Mutating an antibody Fv against an ASCH domain-containing protein

Target: MNNIEAFWQQYCDSEGMENIRYKEAFQFGEKADWLAGLVEEGTKTATCSSFPLYEREGESLPEIGDYQIVLNSKDEPVAIIQSYSIEIYPFNEVPVDFALAEGEGTYEEWKEAHVAFFSKELSAQGLEFTEEMLTVCDRFKKVFPK

Starting design: VH: EVKLEESGGGLVQPGGSMKLSCAASGFTFRYYAMDWVRQSPEKGLEWVAEINIRLNSYAIHYAESVKGRFTVSRDDSKSSVYLQMNSLRAEDTGIYYCSGDRLRYWGQGTLVTVSA VL: QVVLTQSPGIMSASPGEKVTITCSASSSVLAVYWFQQKPGTSPKLWIYSADLLASGVPARFRGSGSGTSYSLTISRMEAEDAATYYCQQYVFRVYTFGGGTKLEIK

Predicted starting complex, target first:
């Protein structure tokens, strides 16, 4: 059993859960250790992803109730999160309260960082970022460790 | 402006069938899960069915009270969602709303009356 | 599965009064959403994710709560706030609604 599966099993045991699986284990796309730390301390309670990349890769969108495992830059599990809101917004319509819930600073700092990140991410796939790009806005609670 | 417009309601006898339609505009329909919710004085608001998007395998879920009798479907090319209702009962009477994006957007509703 | 119990079922408030409507869940839920409905209209999303106001909702509204206990508060009742309010939750692909609270203006 690898470290990720052991971490998941530890949570499941603590909750008396059986036959429930997580959707994915992942690193944040930039500053993975910083952002994982924000989740661990409870500062970051939301994350914003590009919808075009879900479409490009044929990946299913997250759903309310899904569990995911946040990894640090060494692929070590830091936290288990559970989504309670999934909303689709054009980037320029992402609510300010959502941006602040990402815990990454002011709205202006969040916007600048995400324009840079999405521009780089989409360009690597031959796509162009626009302010109308659809985003997957995921609000979550850290459920483990408690 | 997001618009959801239900149609197809009316009077039907117990045991009968009816098909509701919902036409959507003002957003890119194929990116949003769609739901049916009904309302009656006796039961209030009651969720009926959901159909998800293609990326989520068009997954379908029903309220227990309608499983086996109702079928939800969607046609992304027509920006439409449908509810086929069979074996209708008096307790199915109510206003049926089409709703999108996890109940964020709502239509005006269409009345379904199941009475002899 | 999860039962949402709203209290009170009906109430009246004078202009300027503080109003509190409660929603109790039979087991812990992830979040509670609130809808406002006026006669002859469809429900409107009013408060999402327990404490966030939907677009256009007056700042006098507040949502709060966690686990099994949630509330909607109006700091100063206005005539236009008279409506029926429903709480709602979503767990494992199932939406459930509370029975509603009819709020009337005195």
């Amino acid at each position: 059993m690898n470290n990720i599966e052991a971490f998941w099993q530890q949570y499941c045991d603590s909750e008396g859960m059986e036959n429930i699986r997580y959707k994915e284990a992942f690193q944040f796309g930039e500053k993975a250790d910083w952002l994982a730390g924000l989740v661990e301390e409870g500062t970051k309670t939301a994350t914003c992803s590009s919808f075009p990349l879900y479409e490009r890769e044929g990946e299913s969108l997250p759903e309310i109730g899904d569990y995911q495992i946040v990894l640090n830059s060494k692929d070590e599990p830091v936290a288990i999160i559970q989504s309670y809101s999934i909303e689709i917004y054009p980037f320029n319509e992402v609510p300010v309260d959502f941006a602040l819930a990402e815990g990454e600073g002011t709205y202006e700092e969040w916007k600048e960082a995400h324009v840079a990140f999405f521009s780089k991410e989409l360009s690597a796939q031959g796509l162009e970022f626009t302010e109308e790009m659809l985003t997957v806005c995921d609000r979550f609670k850290k459920v483990f460790p408690k | 402006e997001v618009k959801l417009e239900e149609s197809g309601g009316g009077l039907v006898q117990p045991g009968g069938s009816m098909k509701l339609s919902c036409a959507a505009s003002g957003f890119t329909f194929r990116y949003y899960a769609m739901d049916w919710v009904r309302q009656s004085p006796e039961k209030g608001l009651e969720w009926v069915a959901e159909i998800n998007i293609r990326l989520n395998s068009y997954a379908i879920h029903y309220a227990e009270s309608v499983k086996g009798r109702f079928t939800v479907s969607r046609d992304d090319s027509k920006s439409s969602v449908y509810l086929q209702m069979n074996s209708l009962r008096a307790e199915d009477t109510g206003i049926y709303y089409c709703s999108g994006d996890r109940l964020r957007y709502w239509g005006q509703g269409t009345l379904v009356t199941v009475s002899a | 599965q999860v039962v949402l119990t709203q209290s009170p079922g009906i109430m009246s408030a004078s202009p300027g009064e503080k109003v509190t409507i409660t929603c109790s869940a039979s087991s812990s839920v992830l979040a509670v959403y609130w809808f406002q409905q006026k006669p002859g209209t469809s429900p409107k999303l009013w408060i999402y994710s327990a404490d966030l106001l939907a677009s256009g909702v007056p700042a006098r509204f507040r949502g709060s709560g966690s686990g099994t206990s949630y509330s909607l508060t109006i700091s100063r009742m206005e005539a236009e706030d008279a409506a029926t309010y429903y709480c709602q939750q979503y767990v494992f692909r199932v939406y459930t609604f509370g029975g509603g609270t009819k709020l009337e203006i005195k």

The site spans a helical patch around F51, Y54 and E55, a loop carrying L61, E63 and I64, and a strand running from Q82 to Y89, with L134, R139 and K141 nearby. The heavy chain covers the helix and the I88 end of the strand, the light chain sits around Y84, and both reach the loop.

All structures and binding outcomes here come from prediction, not measurement. Numbering is sequential along each chain, not by an antibody scheme. Binder residues are always labelled heavy or light; unlabelled residues are the target's.

The first candidate pairs heavy L55→Y with light L52→I. Heavy L55, in CDR-H2, lies against F51, Y54, E55, G58 and L61, while light L52, in CDR-L2, touches D97 and R139. The pair is predicted to hurt binding badly. No reliable pose emerges, so contacts cannot tell which mutation is responsible.

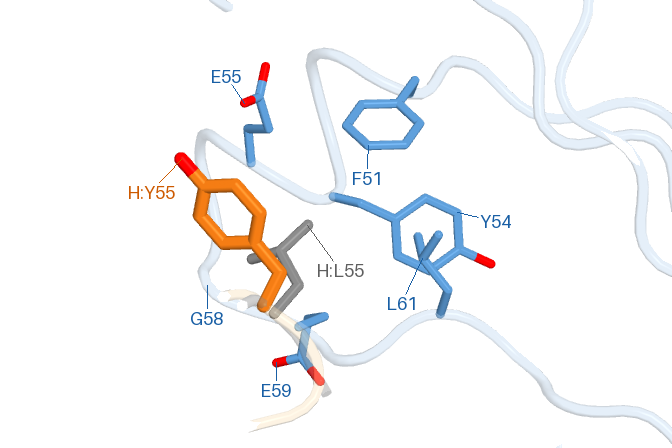
Heavy L55→Y laid onto the earlier pose near F51, Y54, E55 and L61, with the old side chain gray, the new one orange and target residues blue. In every panel, a dashed line is a polar contact in that particular model; the text counts only contacts that most of the models share.

Next come heavy R102→H, light S49→P and light Y90→D. Heavy R102, in CDR-H3, forms a salt bridge with E63 and touches I64; light S49, in CDR-L2, rests on Y84; light Y90, in CDR-L3, meets I64. The computed outcome is positive for binding, and all three are carried forward. Heavy H102 gives up the salt bridge but lies against I64 and I86, while the light positions keep their partners. Heavy D101 gains a hydrogen bond to the I88 backbone. A closer fit along the strand may outweigh the lost charge pair, though no single mutation can be credited.

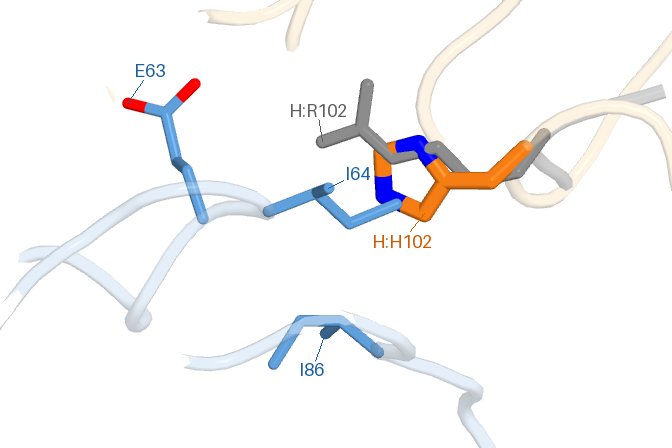
Heavy R102→H with E63, I64 and I86.

Heavy Y32→A and light L30→Q change the first CDR of each chain. Heavy Y32 packs against I88 and hydrogen-bonds to its backbone; light L30 touches Q82, Y84 and K141. With these, the modelled binder appears to hold less tightly. Light Q30 finds hydrogen bonds to Y11 and E15 but leaves Y84, and heavy A32 has no lasting contact. The new polar bonds apparently do not repay what is lost.

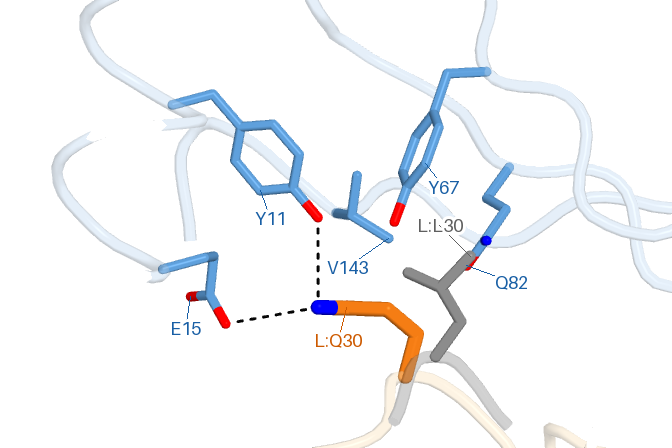
Light L30→Q, the old binder laid onto the new pose, with Y11, E15 and Q82.

Consider light D90→Y alone, which restores the starting residue where aspartate touches I64. It is predicted to help binding and is kept. The partner is still I64, but an aromatic ring probably suits that hydrocarbon side chain better than a carboxylate does. The earlier gain therefore seems to have come despite the aspartate.

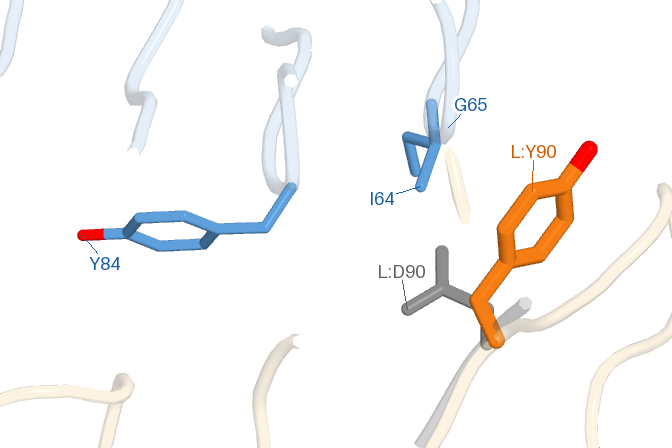
Light D90→Y with I64, G65 and Y84.

The next candidate combines heavy L55→I and heavy R104→E. The leucine spreads from F51 to L61; the CDR-H3 arginine forms a salt bridge with E87, touches Y89 and bonds to the I88 backbone. Against the best design so far, the computed result is strongly negative. Heavy I55 loses F51, G58 and E59, and heavy E104 puts a negative charge beside E87. Poorer packing and repulsion are both plausible causes.

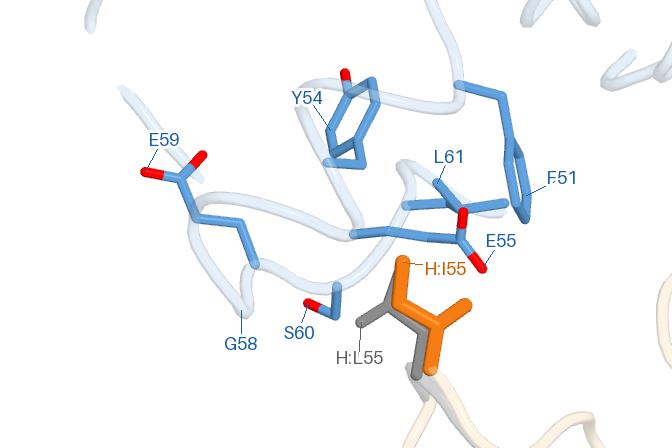
Heavy L55→I with F51, Y54, E55 and L61.

Light Y48→R, light P49→V and light Y95→M follow. Light Y48, a framework residue, hydrogen-bonds to E87, light P49 rests on Y84, and light Y95, in CDR-L3, only grazes I64. Predicted binding is weaker. Light R48 forms salt bridges with E87 and D97 but sits near the positive R139, and heavy R104 loses its own bridge to E87. Light V49 touches Y84 and R139; light M95 makes no stable contact. The new arginine may simply displace an existing partner of E87.

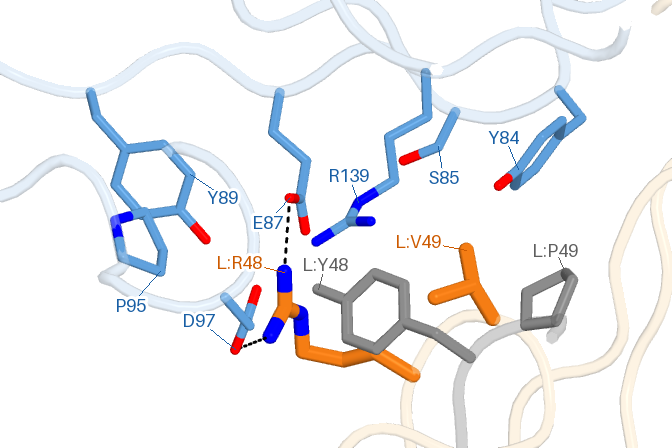
Light Y48→R and light P49→V with Y84, E87, D97 and R139.

Now take light Y33→S, light P49→W and light Y90→H. Light Y33, in CDR-L1, lies against Y84 and bonds to its backbone, light P49 also touches Y84, and light Y90 covers I64. The set is expected to damage binding severely. The model finds no trustworthy pose. Serine is probably too short for the backbone bond and tryptophan may crowd Y84, but neither idea is tested separately.

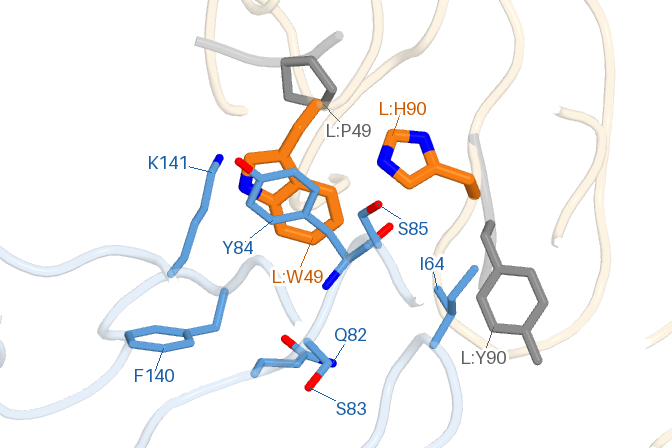
Light P49→W and light Y90→H laid onto the earlier pose near I64, Y84 and K141.

Heavy D101→N comes with light L30→S. The CDR-H3 aspartate touches E87 and bonds to the I88 backbone; the leucine lies against Q82, Y84 and K141, with its own backbone bonded to K141. The computed effect on binding is sharply negative. Heavy N101 keeps the aspartate's contacts. Light S30 keeps the backbone bond and adds a hydrogen bond to Q82, but loses the packing, while heavy R104 lets go of I88 and Y89. Those losses may explain the drop.

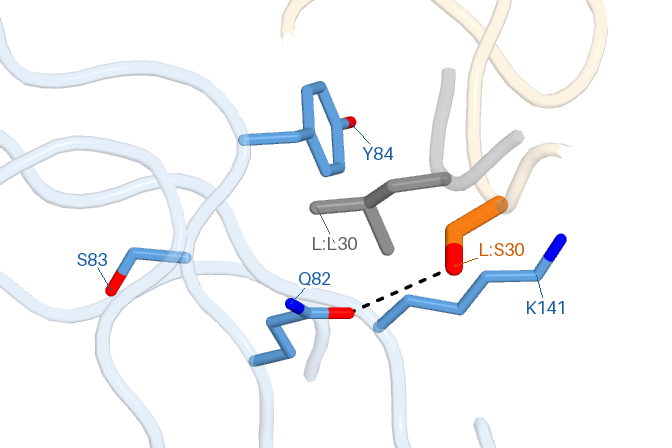
Light L30→S with Q82, Y84 and K141.

Heavy L55→Y is now tried alone, replacing the leucine that touches F51, Y54, E55, G58, E59 and L61. With it, the binder is predicted to bind less tightly. The tyrosine keeps F51 and hydrogen-bonds to E55, but leaves Y54 and the loop. A long, flat ring seems to fit this patch less well than leucine.

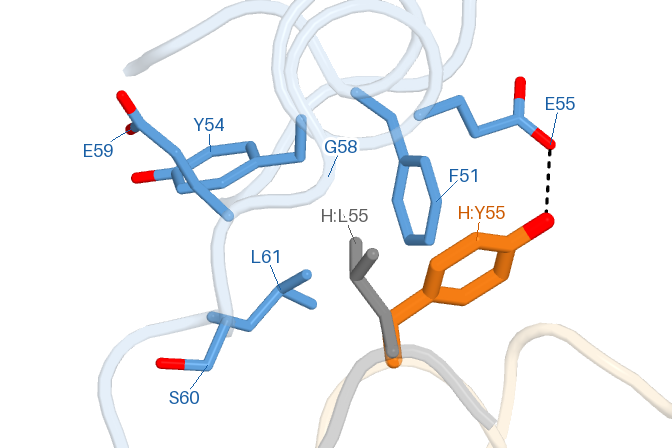
Heavy L55→Y with F51, Y54, E55 and L61.

Turn to heavy Y32→H and light L30→R, where the old residues hold I88 and the patch of Q82, Y84 and K141, respectively. The pair is predicted to hurt binding greatly. Heavy H32 still touches I88 but lacks the backbone hydrogen bond, and heavy D101 loses its bond there too. Light R30 merely brushes Y67 and Q82. Both ends of the strand appear to loosen.

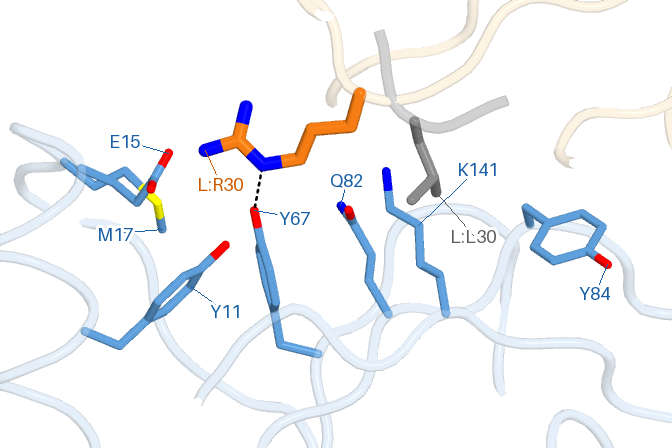
Light L30→R with Y67, Q82, Y84 and K141.

Heavy N56→W changes a CDR-H2 residue that touches S60 and L61 and bonds to the L61 backbone. Computed against the best design so far, it is strongly negative for binding. No dependable pose remains. Tryptophan is probably too bulky to reproduce the small amide's close approach to the loop.

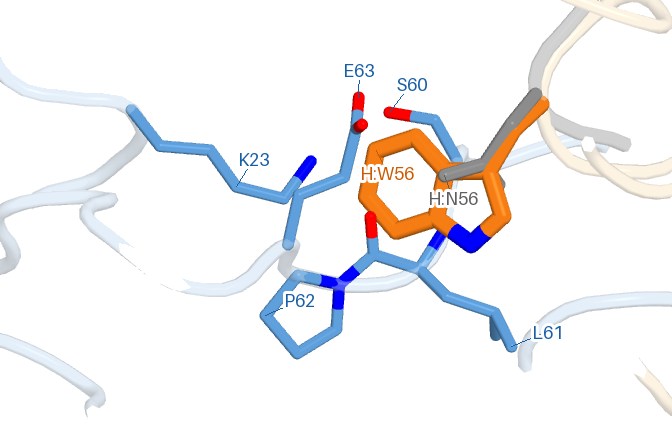
Heavy N56→W laid onto the earlier pose near S60, L61 and E63.

Heavy D101→Q lengthens and neutralizes the side chain that touches E87 and bonds to the I88 backbone. The modelled binder appears to bind less tightly. The glutamine only skims E87 and I88, although heavy R104 gains a hydrogen bond to Y89. In this setting, the extra length seems to spoil the backbone bond without replacing it.

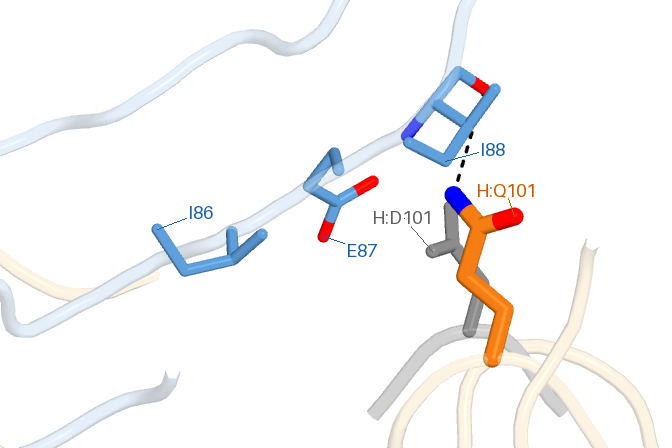
Heavy D101→Q with I86, E87 and I88.

Another candidate joins heavy Y31→N, light Y48→F and light P49→L. Heavy Y31, in CDR-H1, lies against F51, E55 and L134, light Y48 hydrogen-bonds to E87, and light P49 touches Y84. These are predicted to harm binding heavily. The complex cannot be placed with confidence. Losing a ring beside F51 and L134 or the hydroxyl at E87 could matter, as could replacing the proline.

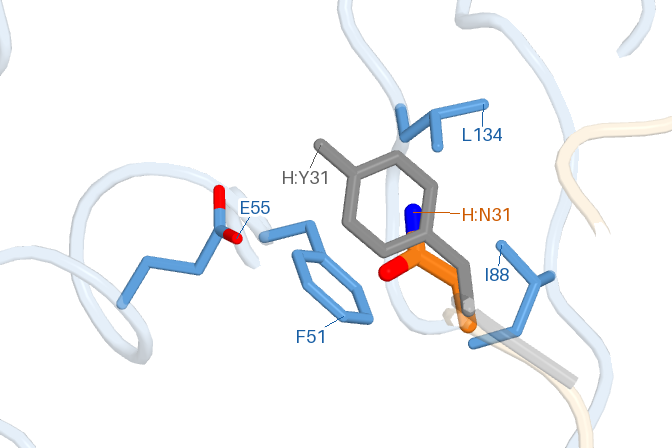
Heavy Y31→N laid onto the earlier pose near F51, E55, I88 and L134.

Heavy D101→Q returns, this time with light A31→L. The aspartate meets E87 and the I88 backbone, and the CDR-L1 alanine touches Y84. The computed outcome is positive, and both mutations enter the best design so far. Light L31 reaches Q82 as well as Y84, and light Y48 settles against Y84 and S85. Heavy Q101 now bonds to the I86 backbone and touches E87. Since glutamine alone was unfavorable, the leucine probably makes the difference, by adding packing or by letting the glutamine find its new bond.

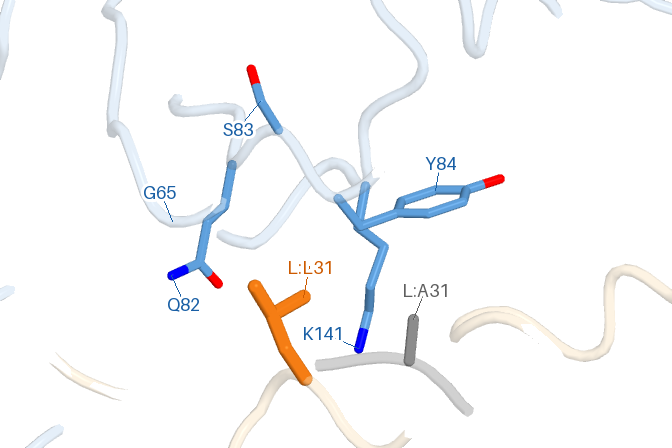
Light A31→L with Q82, Y84 and K141.

On this background, heavy L55→Y is paired with light P49→S. The leucine now touches F51 and L61, and the proline Y84. Predicted binding is far weaker. Heavy Y55 keeps both partners and bonds to E55. Light S49 stays on Y84, and its backbone bonds to K141 as light L30 loses that bond. Light D51 gains a salt bridge with K141, but light Y48 leaves S85 and light L52 leaves R139. The light chain may have shifted unfavorably, though the contacts do not explain so large a drop.

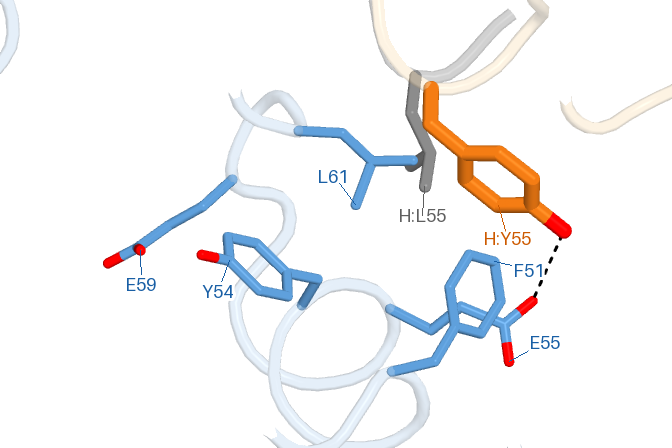
Heavy L55→Y with F51, E55 and L61.

Next are heavy Y31→I, heavy Y32→P and light Y48→D. Heavy Y31 touches F51, I88 and L134, heavy Y32 holds I88 by packing and a hydrogen bond, and light Y48 lies on Y84 and S85. The combination is predicted to hurt binding badly. None of the replacements keeps a stable contact, and light L52 slips off Y84 and R139. The shorter side chains probably cannot reach the surfaces the tyrosines covered.

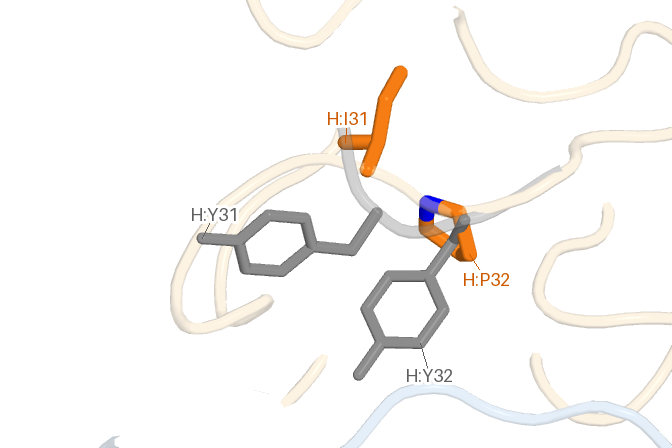
Heavy Y31→I and heavy Y32→P, the old binder laid onto the new pose, with no target residue near enough to draw.

Heavy L55→Y and light P49→S are also combined with light V32→L. The first two replace residues touching F51, L61 and Y84; the CDR-L1 valine has no regular target contact. The computed result is strongly negative. Heavy Y55 touches F51, E55 and L61, and light L32 stays out of the interface. Light S49 again takes over the K141 bond while contacts with S85 and R139 disappear, suggesting the same shift.

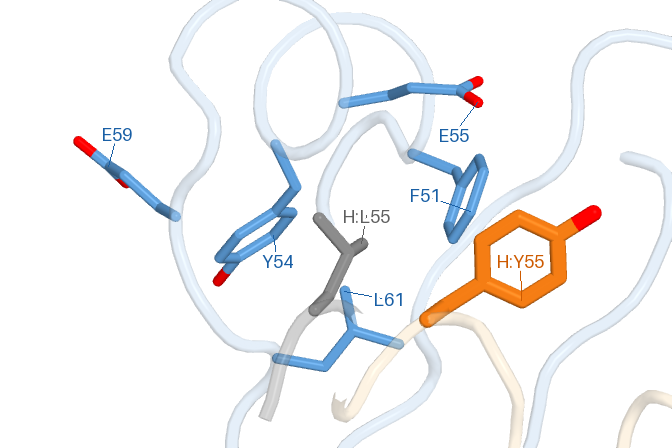
Heavy L55→Y with F51, Y54, E55 and L61.

The best design overall carries heavy D101→Q, heavy R102→H, light A31→L and light S49→P. It is predicted to bind far better than the start, with a confidently modelled interface.

Final design: VH: EVKLEESGGGLVQPGGSMKLSCAASGFTFRYYAMDWVRQSPEKGLEWVAEINIRLNSYAIHYAESVKGRFTVSRDDSKSSVYLQMNSLRAEDTGIYYCSGQHLRYWGQGTLVTVSA VL: QVVLTQSPGIMSASPGEKVTITCSASSSVLLVYWFQQKPGTSPKLWIYPADLLASGVPARFRGSGSGTSYSLTISRMEAEDAATYYCQQYVFRVYTFGGGTKLEIK

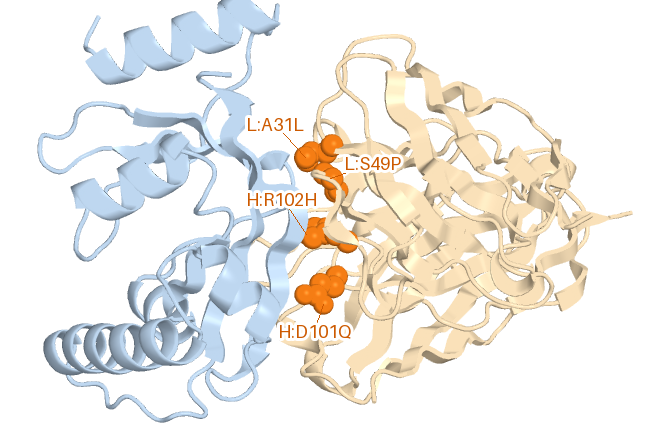
The whole final complex, target pale blue and binder pale orange, with side chains that differ from the start as orange spheres.

For this target, the predictions favor nonpolar packing around Y84 and hydrogen bonds to the strand's backbone. Leucine at light 31, proline at light 49 and tyrosine at light 48 surround Y84, while leucine at light 30 holds K141 through its backbone. Light Y33, heavy Q101 and heavy Y32 bond to the backbone of Y84, I86 and I88, respectively, with the glutamine favored only alongside light L31. Elsewhere the modelled interface relies on tyrosine at heavy 31 against F51 and L134, leucine at heavy 55 against F51 and L61, and a small amide at heavy 56. I64 takes rings at heavy 102 and light 90, and arginines at heavy 104 and light 93 pair with E87 and E63.

The clearest things to avoid, from single mutations, are tyrosine at heavy 55, tryptophan at heavy 56 and aspartate at light 90. Combined mutations also argue against an acid at heavy 104, polar side chains at light 30 and removing the interface tyrosines. Extra hydrogen bonds or salt bridges rarely improve predicted binding when they come at the cost of packing.